# Design review: a minibinder for a bacterial helix-turn-helix domain protein

Target sequence: MAKRLNQDTIIKLGHKIRIERQKRKMSQEKLAELAELNRNFVGMVERGETNITVKNIESIANAFEINIHELFVFII

Starting binder, 82 residues: EEVSEAELRLLIRFAAFLRRNSDDEDMRILYSIFRSFVRSVRRGRFSARRFKRTFENIFEVAESFVSPEMEERVEEFMRRNQ

Backbone model:
């Protein structure tokens, strides 16, 4: 059964993903390519406009070459 | 403030619990998240405040993806490890 994250977590995670991508000077298109995701989906995730699965989270962390738990260290 | 031994022990026990219950891909991924978190805490990478916030963030994700059956097991774990 598909589950969804609460609204607050979705927004914070999206913000974290945007920060990590920008630190690497990576376009949304490049992140989507590395994580094997759709570019529009990446944009929606960063804006907190869509749900995200743990599989998506793993793929994004791998694209950033960081440990998965680091995506949950929210700066704000 | 440093992460207490009790907090780290709870995290380690929860990671072990997830490993014993990793019978699908979502649970395997959740286990890998907590495993990497344990390693980072052991390396001294977390203040007590950041540890608590990060634990809560990851735990909310874990709760979102566990089955109703697993949810009961998580609740049992939490009761036993207070």
């Amino acid at each position: 059964m598909a589950k969804r994250l609460n609204q607050d977590t979705i927004i914070k995670l999206g913000h974290k993903i945007r920060i990590e991508r920008q630190k690497r000077k990576m376009s949304q298109e490049k992140l989507a390519e590395l994580a094997e995701l759709n570019r529009n989906f990446v944009g929606m995730v960063e804006r907190g406009e869509t749900n995200i699965t743990v599989k998506n989270i793993e793929s994004i962390a791998n694209a950033f070459e960081i440990n998965i738990h680091e995506l949950f260290v929210f700066i704000i | 403030e440093e992460v207490s031994e009790a907090e780290l022990r709870l995290l380690i026990r929860f990671a072990a619990f997830l490993r014993r219950n990793s019978d699908d891909e979502d649970m395997r991924i959740l286990y890998s998240i907590f495993r990497s978190f344990v390693r980072s805490v052991r390396r001294g990478r977390f203040s007590a405040r950041r540890f608590k916030r990060t634990f809560e963030n990851i735990f909310e994700v874990a709760e979102s993806f566990v089955s109703p059956e697993m949810e009961e097991r998580v609740e049992e774990f939490m009761r036993r490890n207070q």

The site combines a hydrophobic patch (target L5, V54, I68, F72 and V73) with polar target residues such as T9, K55, E58 and H69. The binder covers it mainly with helices 2 and 3. All structures and binding effects here come from computation, not experiment.

Each mutant is compared with the baseline, the best design up to that point. Residues belong to the binder unless marked as the target's.

## N57R

N57, in helix 3, lies against target F72 and F74 and hydrogen-bonds to the former's backbone. Arginine here is predicted to boost binding and joins the baseline. It keeps both aromatic contacts, but loses the hydrogen bond and sits near the like charge of target K12. Its longer chain may cover the rings better, though the contacts do not clearly explain the gain.

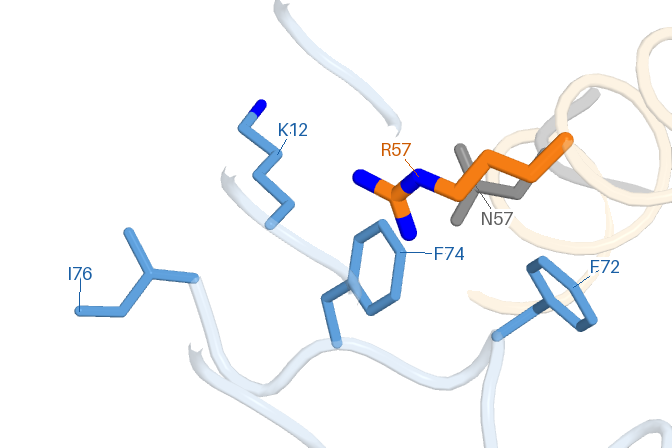
N57R beside target K12, F72 and F74, with the old side chain gray, the new one orange and target residues blue. Throughout, dashed lines are the polar contacts of just the one model drawn; the text goes by what most predictions agree on, which may be fewer bonds.

## S32R

S32, in helix 2, only grazes target I68. The mutant is about level by the score, so the baseline stays. R32 forms a salt bridge with target E58, but an exposed ion pair may be worth little in competition with water.

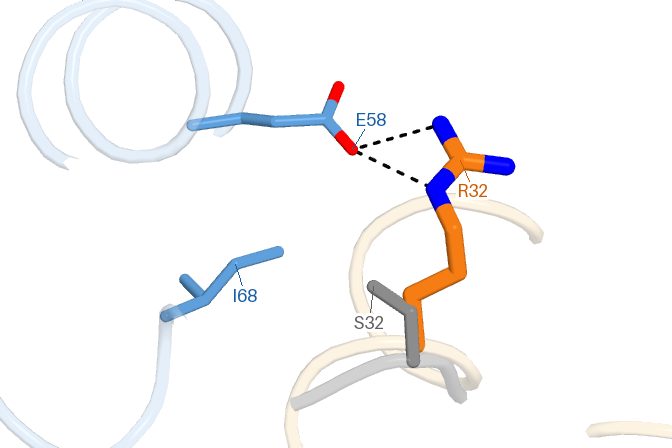
S32R with target E58 and I68.

## S32D, R50K, F65Y, E71Y

S32 skims target I68, R50 rests on target V73, and F65 covers target L5, T53 and V54; E71 has no stable contact. This mutant is a far poorer predicted binder and cannot be placed reliably. Repulsion between D32 and target E58 is one possible cause among the four edits.

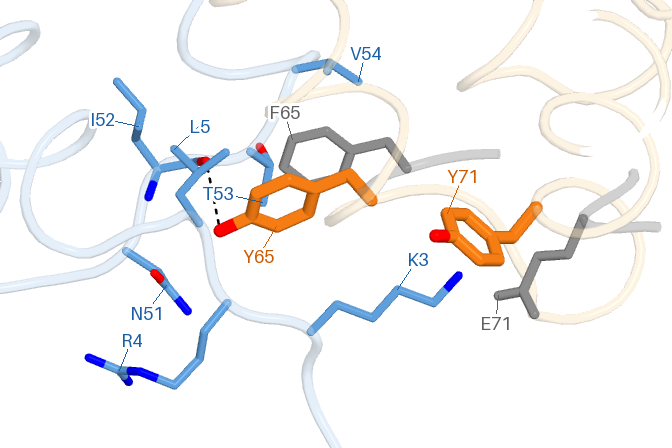
F65Y and E71Y with target K3, L5, T53 and V54.

## E25R, I33P, F37E, F46I

E25 pairs with target K55. I33, F37 and F46 surround target H69, with I33 also reaching target I68 and F46 target V73. Together, the edits are predicted to diminish binding sharply, leaving no trustworthy pose. Proline probably disrupts helix 2, while R25 would face a like charge.

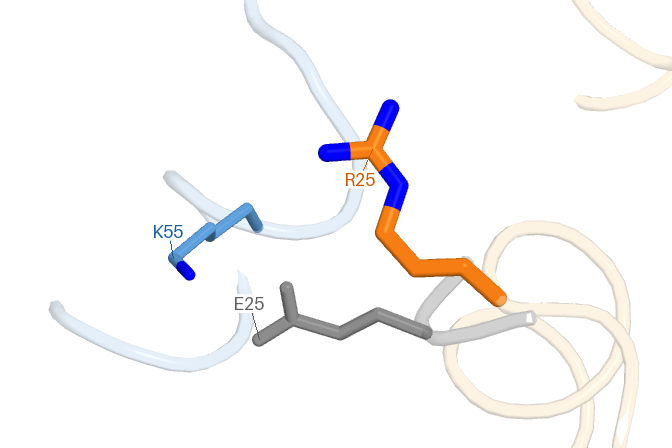
E25R near target K55, with the mutant laid onto the earlier pose.

## D23E, I33L, F37L, E71A

D23 and E71 make no lasting contact, whereas I33 meets target I68 and H69, and F37 also leans on that histidine. The result is greatly inferior by the score, with an uncertain binding position. Losing the ring at 37 may matter, but no edit is isolated.

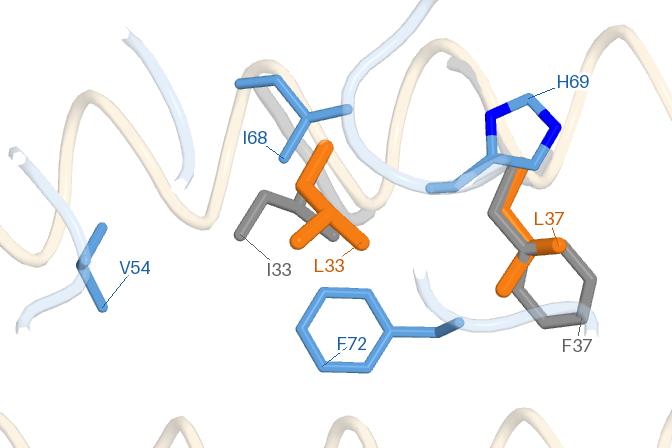
I33L and F37L with target I68, H69 and F72.

## E25W, S32I, E60H, F65I

E25 bridges to target K55, S32 brushes target I68, E60 hydrogen-bonds to target N6 and T9, and F65 lies over target L5, T53 and V54. Predicted binding falls steeply. The binder shifts, bringing W25 to target K3, R4 and L5, I32 to target V54 and I68, and I65 to target T9, while H60 disengages. Removing two polar anchors may let it slide.

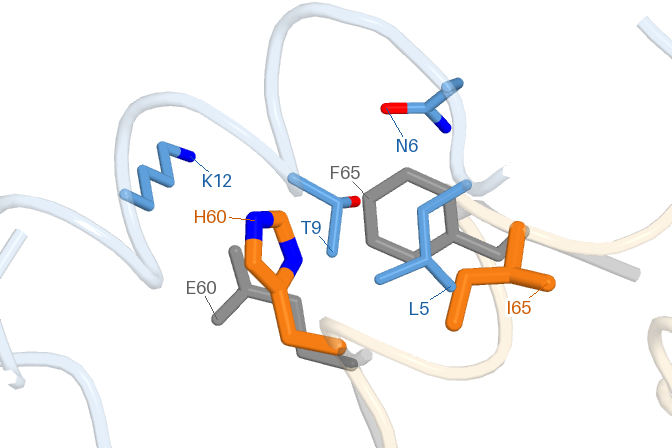
F65I and E60H with target L5, N6 and T9, the old binder laid onto the new pose.

## S32R, I33L, P68E, V74F

S32 and I33 both face target I68, and I33 also touches target H69. P68 and V74, in helix 4, have no persistent contacts. The combination is a better predicted binder, and all four edits carry forward.

R32 pairs with target E58, L33 extends to target F72, E68 grazes target M1, and F74 stays off the interface. Elsewhere, R53 bonds to the backbone of target I76, and R57 pairs with target D8. Since S32R alone is neutral, the gain apparently needs at least one other edit, plausibly leucine's added hydrophobic contact.

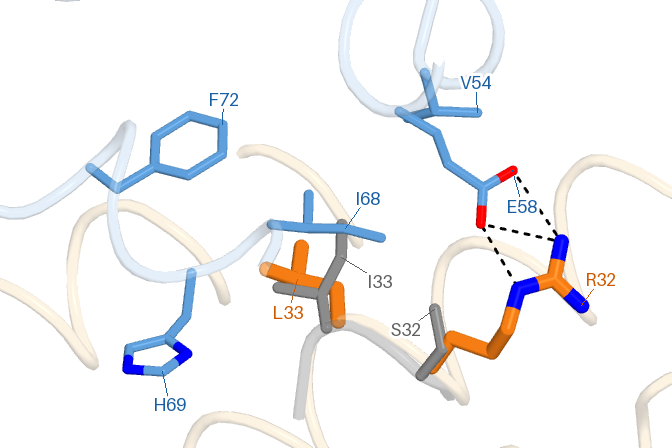
I33L and S32R with target E58, I68, H69 and F72.

## S64A

S64, in helix 3, hydrogen-bonds to the backbone of target R4. Alanine leaves predicted binding essentially unchanged and is not kept. It only brushes target K3, R4 and L5, which suggests the lost bond contributes little.

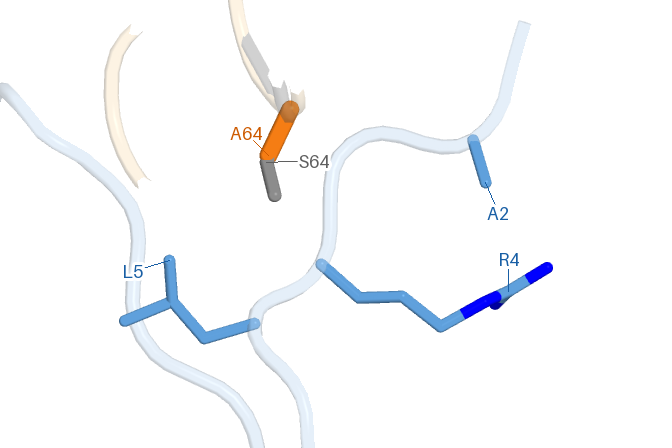
S64A with target A2, R4 and L5.

## L30F, R53M, I58L, E68D

L30 lightly touches target V54, R53 bonds to the backbone of target I76, I58 sits on target F72, and E68 skims target M1. The mutant is inferior by the score. F30 settles against target V54 and L58 retains target F72, but M53 and D68 lose contact. Those losses, or altered packing within the binder, may be responsible.

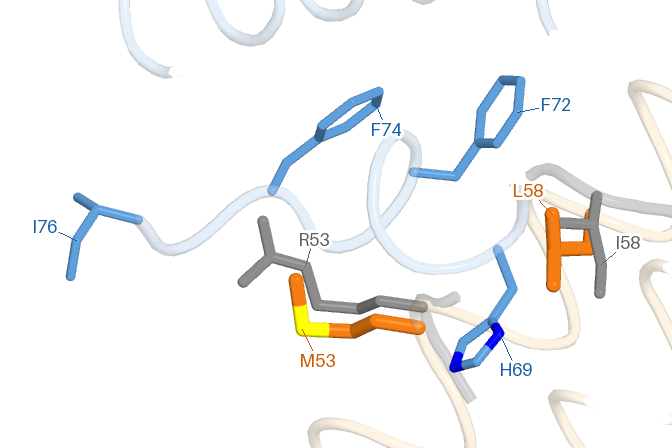
I58L and R53M with target F72, F74 and I76.

## D26E, F37Y, R50H, R53S

D26, F37 and R50 rest on target V54, H69 and V73 respectively, and R53 bonds to target I76. These edits are predicted to diminish binding. The first three positions keep their partners and H50 adds target I75, but S53 reaches nothing. The missing bond or tyrosine's added hydroxyl could account for the drop.

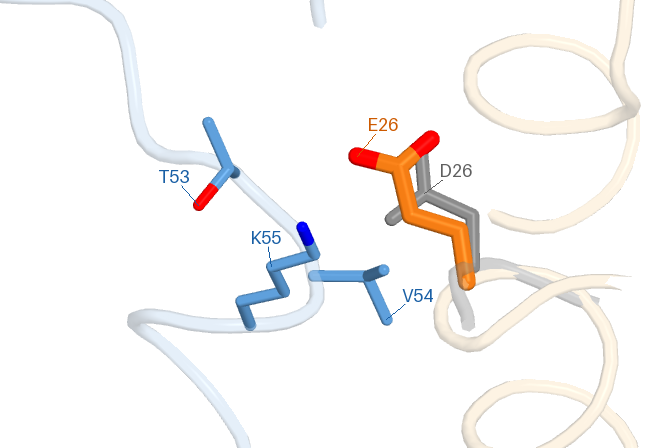
D26E with target T53, V54 and K55.

## R32H, F37N, F65V, E68F

R32 pairs with target E58, F37 contacts target H69, F65 spans target K3, L5, T53 and V54, and E68 grazes target M1. This is a much poorer predicted binder, with no dependable pose. Giving up two interface rings and a salt bridge at once probably removes too much support.

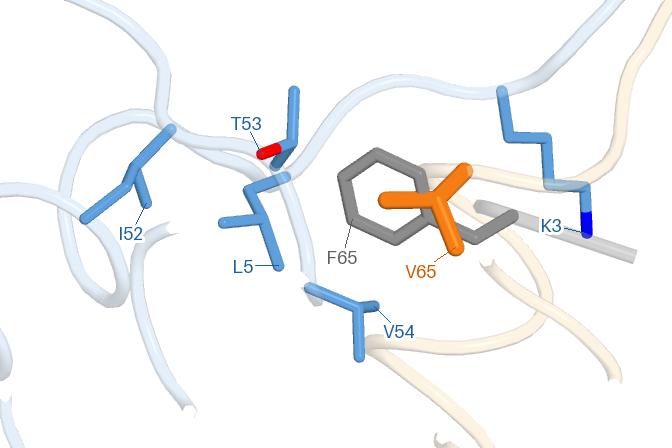
F65V with target K3, L5, T53 and V54.

## I29L, S40N, R57K, F65P

I29 lies across target V54, K55 and E58, and S40 hydrogen-bonds to target H69. R57 engages target D8, T9, F72 and F74, while F65 covers the patch around target L5 and V54. By the score, the mutant is far inferior. In a shifted pose, L29 loses target K55, N40 disengages, K57 keeps the rings without the salt bridge, and P65 hardly reaches target V54. Proline may distort helix 3, although the edits cannot be separated.

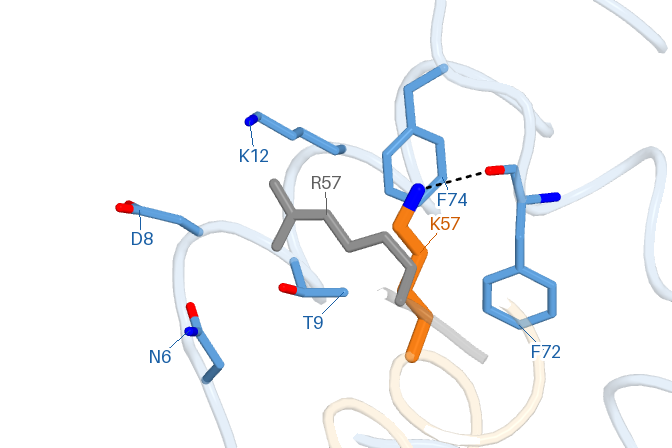
R57K with target D8, T9, F72 and F74.

## V61M

V61, in helix 3, sits against target L5 and F72. Methionine makes a poorer predicted binder and is set aside. It reaches the same two partners, while L33 loses target F72, S40 packs less against target H69, and R53 lets go of target I76. The longer side chain may crowd this space.

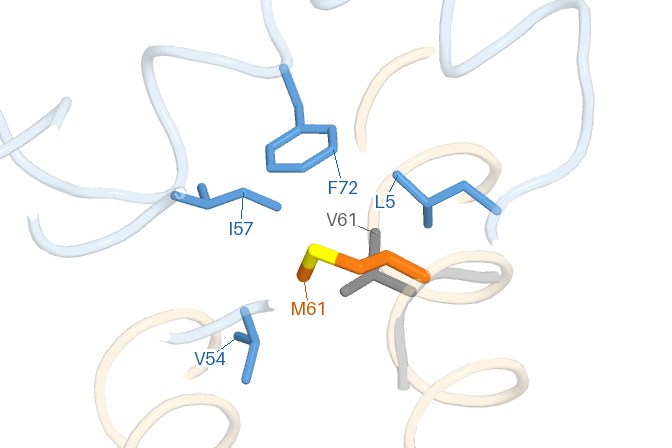
V61M with target L5, V54, I57 and F72.

## V61M, F65N

V61 touches target L5 and F72, and F65, one helical turn away, covers target K3, L5, T53 and V54. The pair is predicted to boost binding and enters the baseline. M61 now contacts target V54 and I57 as well as target L5 and F72. N65 hydrogen-bonds to the backbone of target V54, and D26 gains a salt bridge with target K55.

F65N thus reverses the penalty of V61M, probably by making room for methionine while satisfying a backbone polar group. F65N alone is untested.

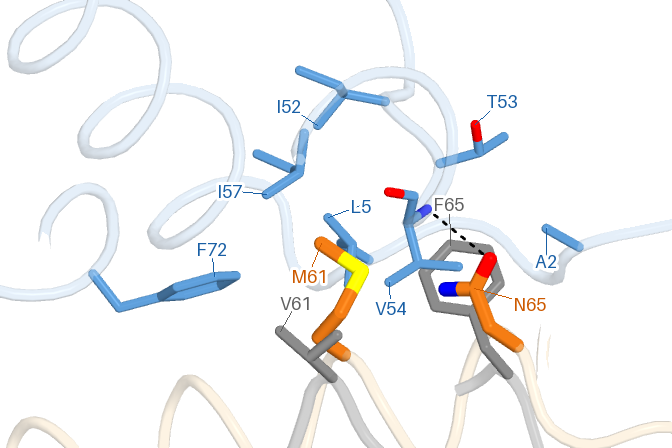
V61M and F65N with target L5, V54, I57 and F72.

## L33I, S36G, F37I, T54F

L33 contacts target I68, H69 and F72. S36 hydrogen-bonds to target H69, F37 leans on it, and T54 touches target F72. Predicted binding is greatly diminished. I33 and F54 keep their partners, but G36 and I37 scarcely reach target H69, and S40 and F46 lose it too. The collapse of contacts around this histidine is the likely cause.

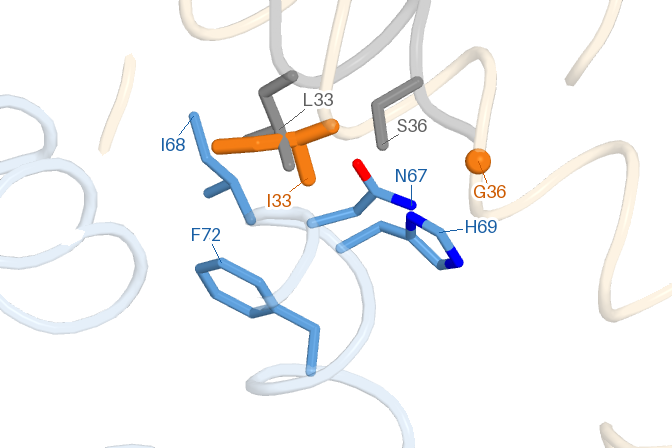
L33I and S36G with target I68, H69 and F72.

## F46L

F46, in the loop between helices 2 and 3, contacts target H69 and V73. The leucine mutant is inferior by the score. L46 retains only target V73, and I58 also loses target H69. The broader ring seems necessary to span both residues.

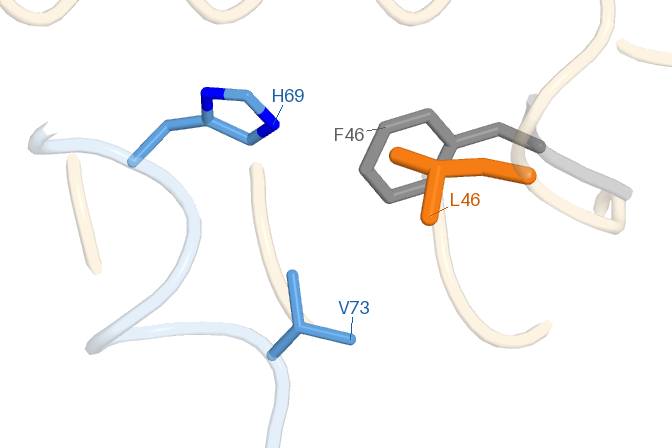
F46L with target H69 and V73.

## A48S

A48, in helix 3, has no regular contact with the target. Serine gives a better predicted binder and is kept. It stays off the interface too, while R57 trades its links to target D8 and T9 for a bond to the backbone of target F72. The contacts leave this gain unexplained.

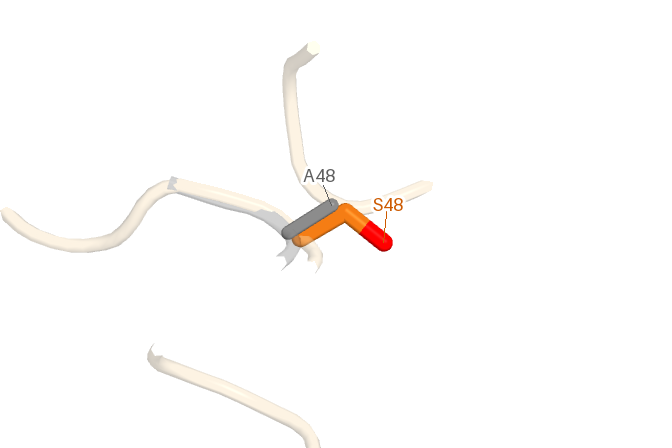
A48S, with no target residue close enough to be drawn.

## What this target wants

The best design carries S32R, I33L, A48S, N57R, V61M, F65N, P68E and V74F. It is a far better predicted binder than the start, with a confidently modelled interface.

Final sequence: EEVSEAELRLLIRFAAFLRRNSDDEDMRILYRLFRSFVRSVRRGRFSSRRFKRTFERIFEMAESNVSEEMEERFEEFMRRNQ

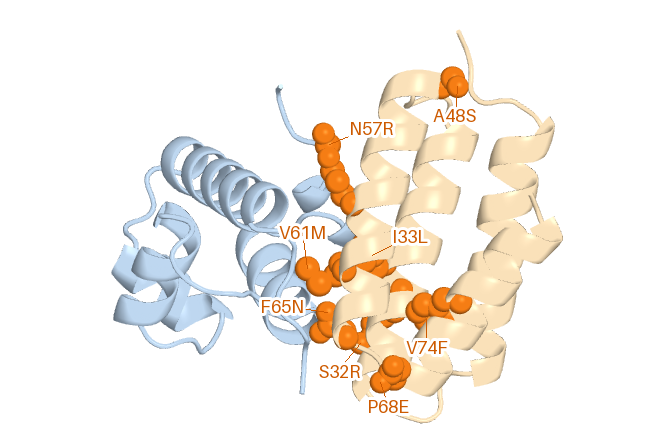
The final complex, with the target pale blue, the binder pale orange and side chains changed from the start as orange spheres.

The predictions favor enclosing target H69 with small hydrogen-bonding residues at 36 and 40 and phenylalanines at 37 and 46. Position 46 has direct support, while the others change only in combinations. The hydrophobic patch suits aliphatic side chains at 29, 33, 58 and 61, with arginine at 57 lying along target F72 and F74. Methionine at 61 is favored when paired with the smaller, polar asparagine at 65.

At the rim, the modelled interface places E25 and D26 opposite target K55, and E60 against target N6 and T9. Arginine at 32 complements target E58 but adds little alone. The predictions argue against shrinking the residues around target H69, enlarging 61 beside F65, and, less directly, putting proline in the contact helices or stripping away polar anchors.